This site on a DUF4188 domain-containing protein poses a problem of mixed chemistry. Tryptophans, phenylalanines and aliphatic side chains lie beside charged residues and exposed loop backbone, so a binder must cover a greasy surface without leaving polar groups buried and unpaired.

Target sequence: MTEITEERVAAELEGDFVVFRIGMRVHRLWKVHKWFPIFRGMAKMLDELESDPDSGLLAYDTNLGIRNHEFVQYWESFEKLREYALDPEARHAPAMKWTNRIIEESDAVGIWHETYLVRGDEYETIYHNMPATGLGKAGTLHPATGLRKTATGRLGETGDTDGVASEHQ

Starting binder, three helices in 67 residues: DEFDLEEAAEELYERLIIALKNGNEKAVKKILKAIEKLLKAKGDPDYQALAEGIIEAAKEIARYQNQ

Co-folded model of the target and the binder:
């Protein structure tokens, strides 16, 4: 059962963290033997991380479509993400080498990732009429009242838009 | 030829994932037969194995979509 929080809430996570987005685009759907092993590798990575309470993975979302599939991951630190990425026993390093070969040998699939190192005071979130999503699964949800009503308030920026920014709040 | 297959593939894949998520076994069997027929008509010599690969992939995607 998906539980929806109807009010506006902001997620806050204590300390620095990392957002890791990893995804793929299926260019040729019928070439399932080329792209499906890559999808399975990404999904298996999540299964492994979910089963390990010491992995450093705080939460994740999946955004799965027909051609575009993305796994958005929230990590406690880049060091933990790096340890997993370099761990030969996790077996995703061989999967990355196979993935690169498949991409070089065919036009069936593309892959990408983005890594963002986020300082604890350099983000803001807002959720309205949403289930627990993204950082809202990793951190603590607070009502978006008072200083949390606006993006500048949630970022802690009080001097430049402090009550005088009437165009956009 | 190949672009026609990709357009049909996207539509059939979407319908297959929906049927799997709803547990509609009758629709799944019907869609699988349509996939096999299309691949056979396009001359794919391994059309049965390819169709089975497609349903395996759709099941995995549907599983993660339901999490």
């Amino acid at each position: 059962m998906t539980e929806i929080t109807e009010e506006r809430v902001a997620a806050e996570l204590e300390g620095d963290f990392v957002v890791f987005r990893i995804g793929m685009r299926v260019h040729r759907l019928w070439k399932v033997h080329k792209w499906f092993p890559i999808f399975r590798g990404m999904a298996k990575m999540l299964d492994e991380l979910e089963s390990d309470p010491d992995s450093g993975l705080l939460a994740y979302d999946t955004n799965l479509g027909i051609r575009n599939h993305e796994f958005v991951q929230y990590w406690e630190s880049f060091e933990k993400l790096r340890e997993y990425a370099l761990d030969p026993e996790a077996r995703h390093a061989p999967a990355m080498k196979w993935t690169n070969r498949i991409i070089e040998e065919s036009d069936a699939v593309g892959i990408w990732h983005e890594t963002y190192l986020v300082r604890g005071d350099e983000y803001e979130t807002i959720y309205h009429n949403m289930p627990a999503t993204g950082l809202g699964k990793a951190g603590t949800l607070h009502p978006a009242t008072g200083l949390r009503k606006t993006a500048t308030g949630r970022l802690g920026e009080t001097g430049d838009t402090d009550g005088v920014a009437s165009e956009h709040q | 030829d190949e672009f026609d297959l990709e357009e049909a593939a996207e539509e059939l894949y979407e319908r297959l994932i929906i049927a799997l998520k709803n547990g509609n076994e009758k629709a799944v069997k019907k869609i699988l037969k349509a996939i096999e027929k299309l691949l056979k008509a396009k001359g794919d010599p391994d059309y049965q194995a390819l169709a089975e690969g497609i349903i395996e992939a759709a099941k995995e995607i549907a599983r993660y979509q339901n999490q």

All structures and binding effects here are computed rather than measured, and may be mistaken.

Each round edits the template, the best binder so far, which changes only when a variant improves on it. Residues belong to the binder unless marked as the target's.

## Round 1: Ala9Lys

Ala9, in helix 1, rests against target Trp30. Following Ala9Lys, the target is predicted to be bound far worse than by the template. No reliable pose emerges, probably because a long, charged side chain cannot fit where a methyl met the indole.

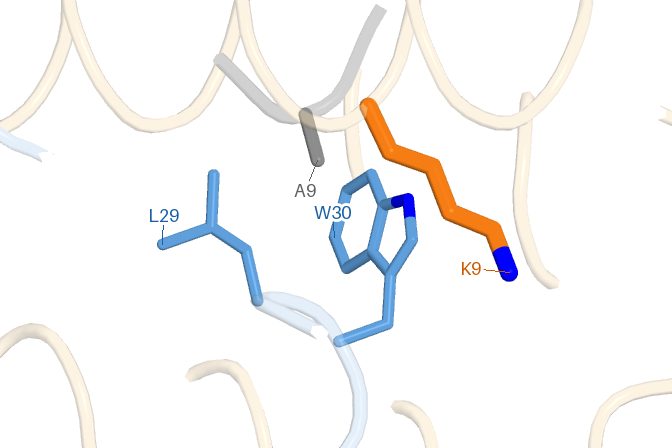
Ala9Lys overlaid on the template's pose, with the old side chain gray, the new one orange, and target Leu29 and Trp30 blue. Throughout, dashed lines are the polar contacts of just the one model drawn; the text goes by what most predictions agree on, which may be fewer bonds.

## Round 2: Glu2Arg

Glu2 sits in a loop, without a lasting target contact. Should it become arginine, predicted recognition deteriorates sharply. The model cannot place the binder with confidence, which the contacts do not explain.

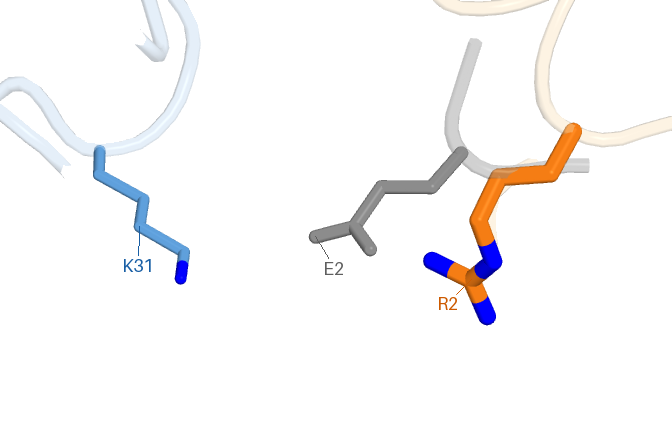
Glu2Arg overlaid on the template's pose, with target Lys31.

## Round 3: Tyr13Leu + Glu14Lys + Glu56Leu

In helix 1, Tyr13 meets target Trp35 and Glu14 meets target Ile66; in helix 3, Glu56 grazes target Phe36. Consider the three edits together, which improve modelled binding and give a new template. Leu13 and Lys14 both contact target Ile66, and Leu56 settles against target Phe36, though Tyr64 leaves target Phe39. Better hydrophobic packing may help, but no single edit can take the credit.

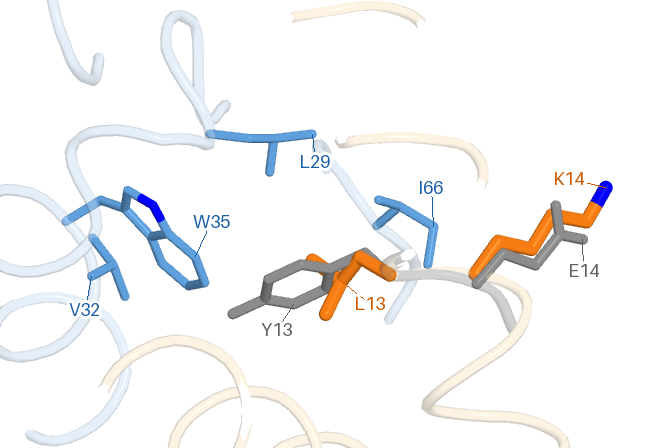
Tyr13Leu + Glu14Lys, with target Leu29, Val32, Trp35 and Ile66.

## Round 4: Glu60Tyr

Glu60, in helix 3, lies across target Phe36 and Phe39 and forms a salt bridge with target Arg40. Following the edit, predicted binding is worse than the template's. Tyrosine touches all three, but packing apparently cannot replace the charge pair.

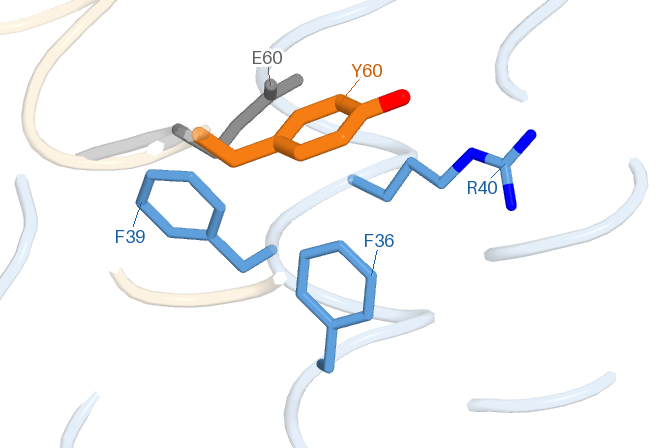
Glu60Tyr, with target Phe36, Phe39 and Arg40.

## Round 5: Glu6Lys + Ala9Leu

Glu6, in helix 1, nestles against the target's Arg28–Trp30 loop, hydrogen-bonds to its backbone and pairs with target Arg67. Ala9 touches target Leu29 and Trp30. Should both edits be made, computed recognition deteriorates greatly. The binder shifts, both new residues touch only target Trp30, and Glu10 takes over the backbone bonds. Charge reversal and crowding could each contribute.

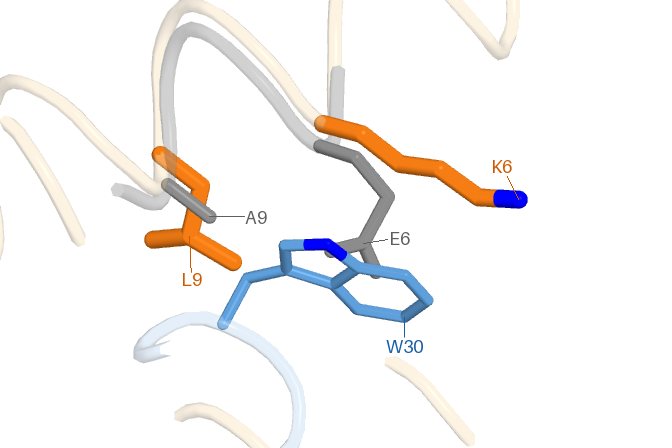
Glu6Lys + Ala9Leu beside target Trp30, with the template overlaid on the new pose.

## Round 6: Glu6Met + Glu10Tyr + Leu50Phe

Glu6 and Glu10 both contact target Leu29 and pair with target Arg67, while Leu50, in helix 3, brushes target Trp30, Val32 and His33. Consider this combination, which is expected to bind far worse. It has no convincing pose, plausibly because the arginine loses both acidic partners.

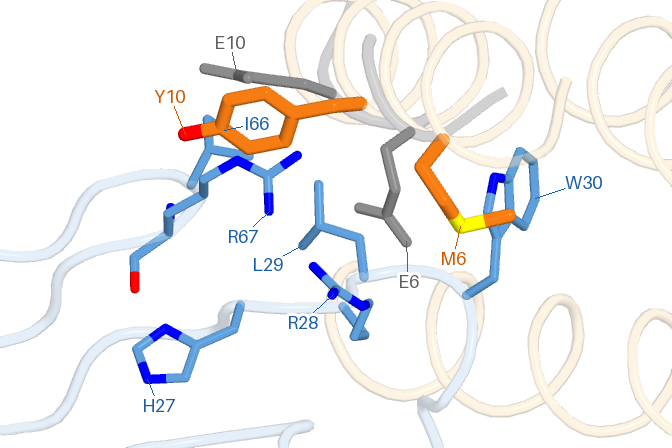
Glu6Met + Glu10Tyr overlaid on the template's pose, with target His27–Trp30, Ile66 and Arg67.

## Round 7: Leu5Val + Glu10Lys + Glu60Asp

Leu5's backbone hydrogen-bonds to target Trp30, while Glu10 and Glu60 pair with target Arg67 and Arg40 respectively. Following these edits, predicted binding falls far below the template's. The pose is uncertain; lysine may repel the first arginine, and aspartate may reach the second poorly.

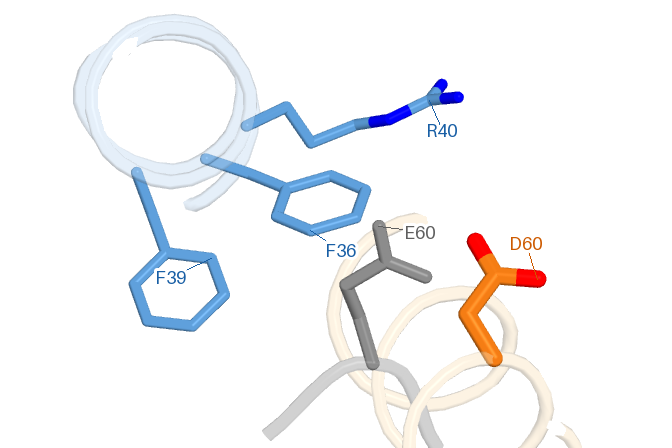
Glu60Asp overlaid on the template's pose, with target Phe36, Phe39 and Arg40.

## Round 8: Leu56Gln + Ala57Met

Leu56 leans on target Phe36, and Ala57 tucks against target Trp35 and Phe36. Should both change, modelled recognition deteriorates markedly. Gln56 disengages, Met57 meets target Trp35 and Phe39, and contacts rearrange as far away as target Trp30. Methionine may be too bulky for so close an approach.

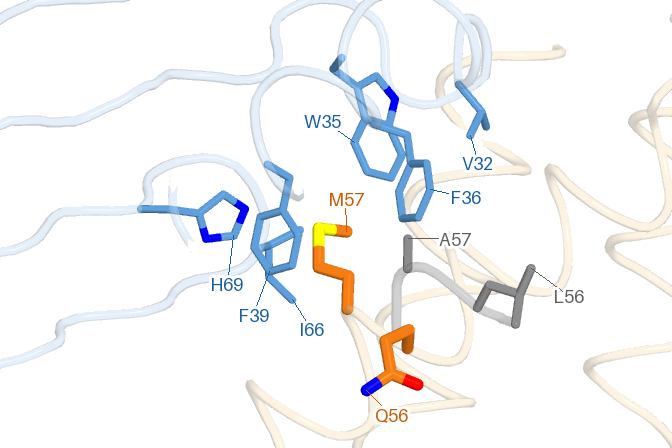
Leu56Gln + Ala57Met, with target residues including Trp35, Phe36 and Phe39.

## Round 9: Glu6Ser + Glu60Asp

Glu6 holds the target's loop backbone and Arg67, and Glu60 holds target Arg40. Consider shortening both, which greatly weakens predicted binding. No dependable pose remains, suggesting that reach matters at one position or both.

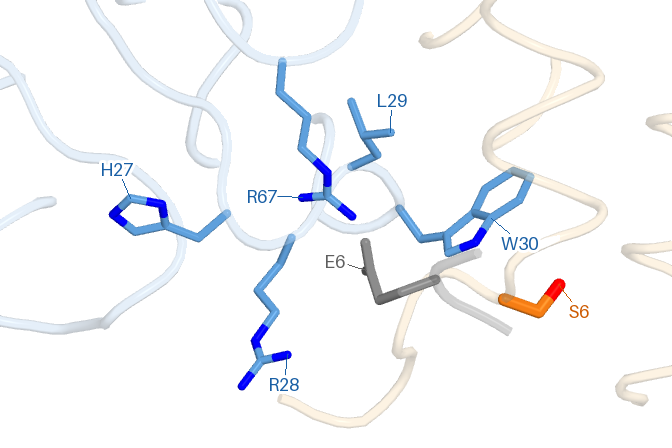
Glu6Ser, with target His27–Trp30 and Arg67.

## Round 10: Glu6Gln + Ile54Leu + Gln65Tyr

Glu6 pairs with target Arg67; in helix 3, Ile54 touches target Trp30 and Gln65 hydrogen-bonds to the backbone of target Leu64. Following these edits, the target is expected to be bound far worse. The binder finds no settled placement, perhaps because polar anchors at both ends are altered.

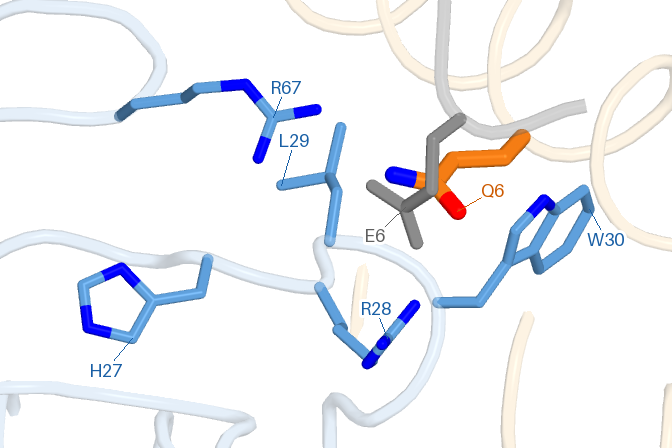
Glu6Gln, with target His27–Trp30 and Arg67.

## Round 11: Leu39Trp + Ile61Asp

Leu39, in helix 2, touches target Trp30, and Ile61 sits among target Trp35, Phe39 and His69. Should these edits be made, predicted recognition deteriorates severely. No credible pose results. Burying a carboxylate among aromatic rings is a likely cost, though the added tryptophan may also clash.

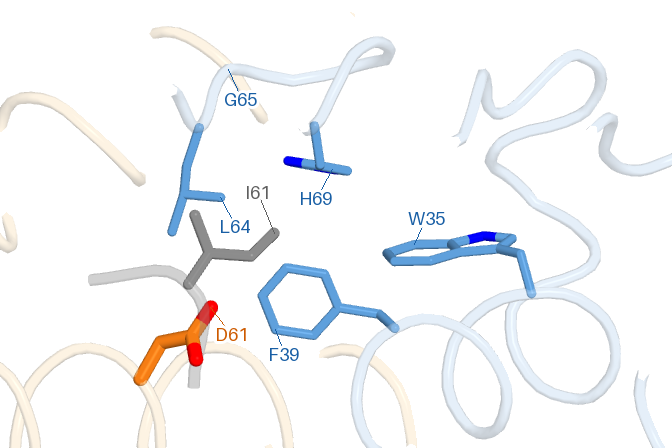
Ile61Asp overlaid on the template's pose, with target Trp35, Phe39, Leu64, Gly65 and His69.

## Round 12: Ile35Leu + Leu50Tyr

Ile35, in helix 2, contacts target Trp30, which Leu50 only skims. Consider this pair, which makes computed binding much worse. Tyr50 engages target Val32 and His33, but positions 5, 35, 39 and 54 lose interactions with target Trp30. The edits seem to disturb the cradle around that indole.

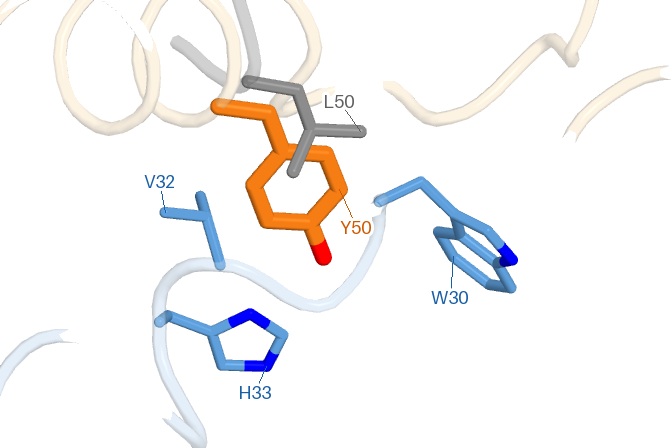
Leu50Tyr, with target Trp30, Val32 and His33.

## Round 13: Ala9Leu + Ile17Val + Glu60Arg

Ala9 abuts target Leu29 and Trp30, Ile17 grazes target Gly65 and Ile66, and Glu60 pairs with target Arg40. Following the edits, predicted binding is far weaker than the template's. The binder shifts, Leu9 keeps only target Leu29, and Val17 and Arg60 hold no steady contact. Bulk at 9 and repulsion at 60 are both plausible causes.

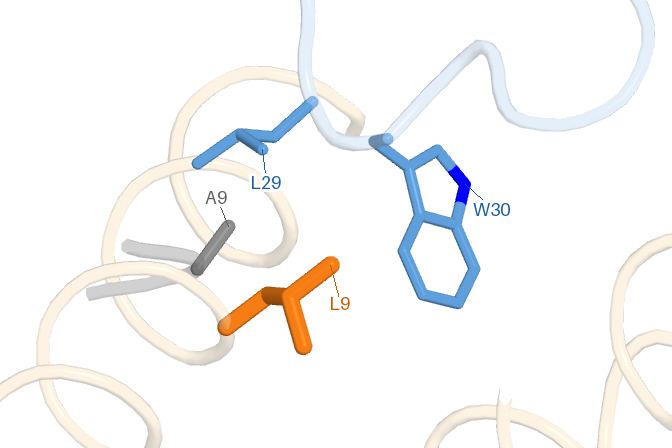
Ala9Leu, with target Leu29 and Trp30.

## Round 14: Leu50Ile

Leu50 lightly touches target Trp30, Val32 and His33. Should it become isoleucine, predicted recognition improves, and this variant becomes the template. Ile50 merely brushes target Trp30 and Val32, so the contacts leave the gain unexplained.

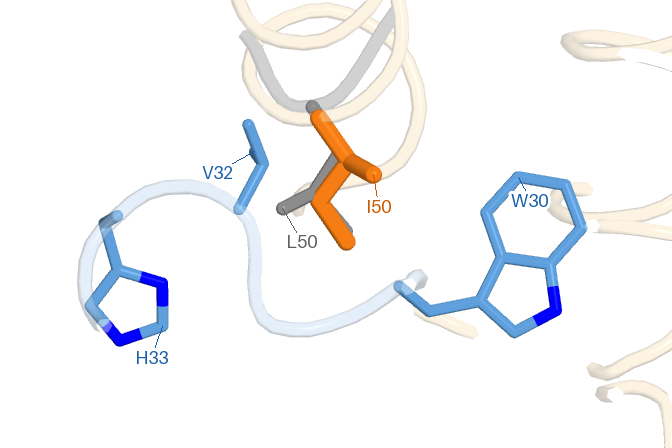
Leu50Ile, with target Trp30, Val32 and His33.

## Round 15: Ile50Leu + Glu60Trp

Ile50 skims target Trp30 and Val32, while Glu60 spans target Phe36, Phe39 and Arg40. Consider these edits, which worsen modelled binding greatly. Trp60 spreads over target Phe39, Arg40, Ala43 and Lys44 but cannot form a salt bridge. That loss probably compounds the cost of restoring leucine.

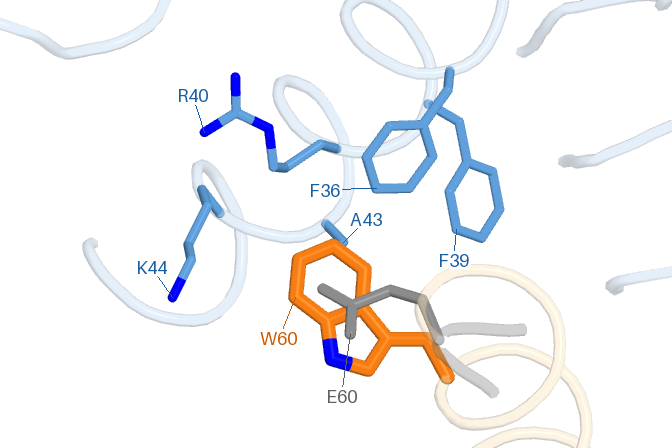
Glu60Trp, with target Phe36, Phe39, Arg40, Ala43 and Lys44.

## Round 16: Lys14Arg

Lys14 lies against target Ile66. Following the edit, the target is predicted to be bound about as well as by the template, which keeps lysine. Arginine preserves the contact, presumably because either aliphatic stem serves.

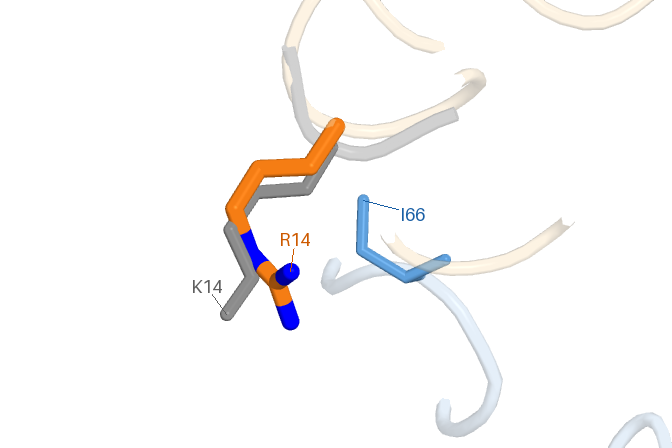
Lys14Arg, with target Ile66.

## Round 17: Ala9Thr + Lys14Phe + Glu60Gln

Ala9 meets target Leu29 and Trp30, Lys14 meets target Ile66, and Glu60 bridges to target Arg40. Should all three change, computed recognition deteriorates sharply. The new residues keep the old packing partners, but the salt bridge disappears. Its loss is a reasonable suspect, as is branching at 9.

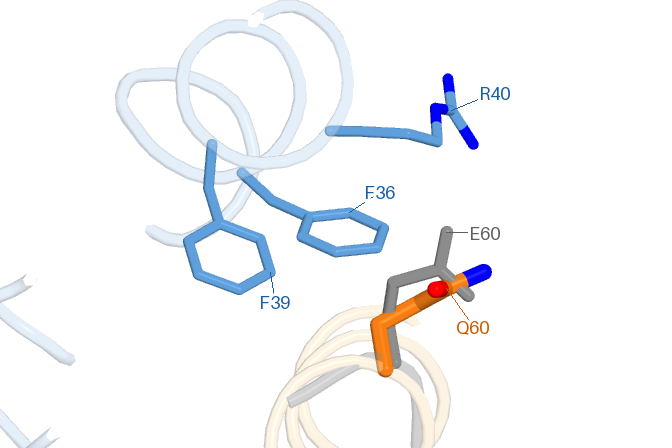
Glu60Gln, with target Phe36, Phe39 and Arg40.

## Round 18: Asp46Glu + Leu56Glu

In helix 3, Asp46 has no stable target contact, and Leu56 now only grazes target Phe36. Consider the two glutamates, which improve predicted binding and enter the template. Neither gains a contact, so the cause is unclear, although Glu6 and Ile50 now pack against target Trp30. Leu5's backbone bond and Ile35's contact to that residue disappear, so neither seems essential.

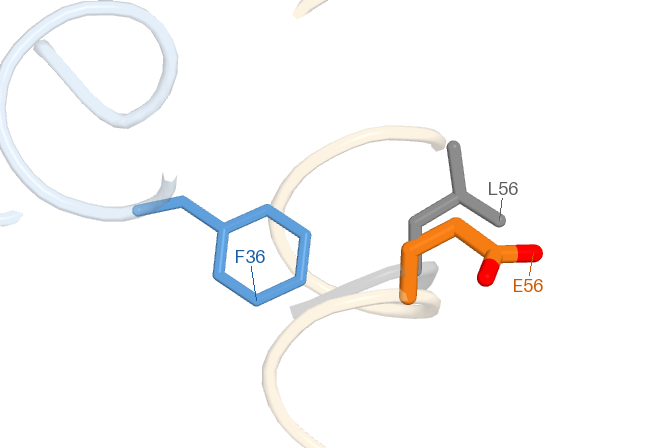
Leu56Glu, with target Phe36.

## Round 19: Glu6Asp

Glu6 packs along target Arg28–Trp30, bonds to the backbone of target Leu29 and Trp30, and pairs with target Arg67. Following Glu6Asp, predicted binding is far worse than the template's. Aspartate keeps the salt bridge and the bond to target Leu29 but loses the other bond and the packing. Charge alone appears insufficient without glutamate's extra methylene.

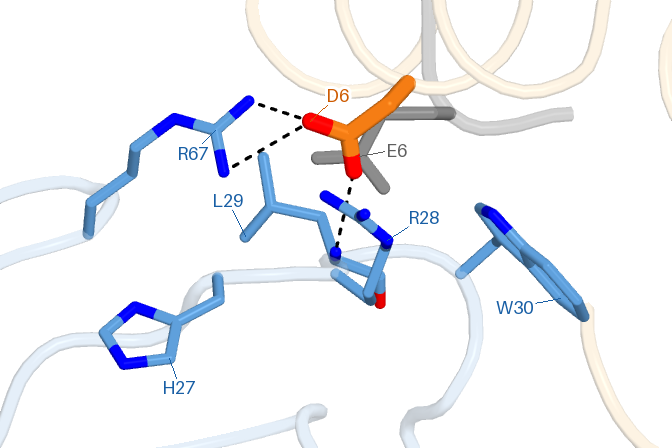
Glu6Asp, with target His27–Trp30 and Arg67.

## What the target wants

The best design, from round 18, carries Tyr13Leu + Glu14Lys + Asp46Glu + Leu50Ile, with position 56 back at glutamate. It is predicted to bind far better than the start, through a confidently modelled interface.

Final sequence: DEFDLEEAAEELLKRLIIALKNGNEKAVKKILKAIEKLLKAKGDPEYQAIAEGIIEAAKEIARYQNQ

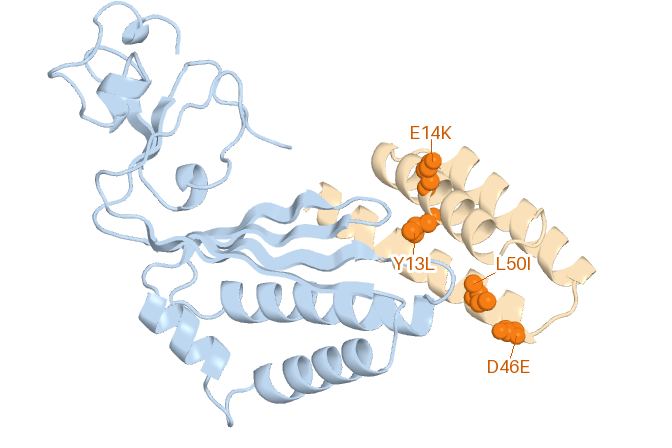
The final complex, with the target pale blue, the binder pale orange and side chains that differ from the start as orange spheres.

The predictions favor glutamates flanking a closely fitted hydrophobic center. Glu6 has the length to hold both the target's loop backbone and its Arg67, and Glu60 covers target Phe36 and Phe39 while pairing with target Arg40. Single edits support both choices, whereas Glu10, a second partner for target Arg67, is tested only in combinations.

Between them, the predictions favor alanine at 9, against target Leu29 and Trp30, and isoleucine at 50. Combined edits suggest keeping Ala57 small and Leu13 and Ile61 aliphatic around target Trp35. Lysine or arginine serves at 14. Tyr64 and Gln65 add hydrogen bonds to target Asp47 and the backbone of target Leu64, though neither is tested alone.

The predictions disfavor shortening Glu6, trading interface salt bridges for aromatic packing, enlarging the alanines and, probably, placing charge at 61. Even a residue without target contacts can matter, as the predicted cost of Glu2Arg shows.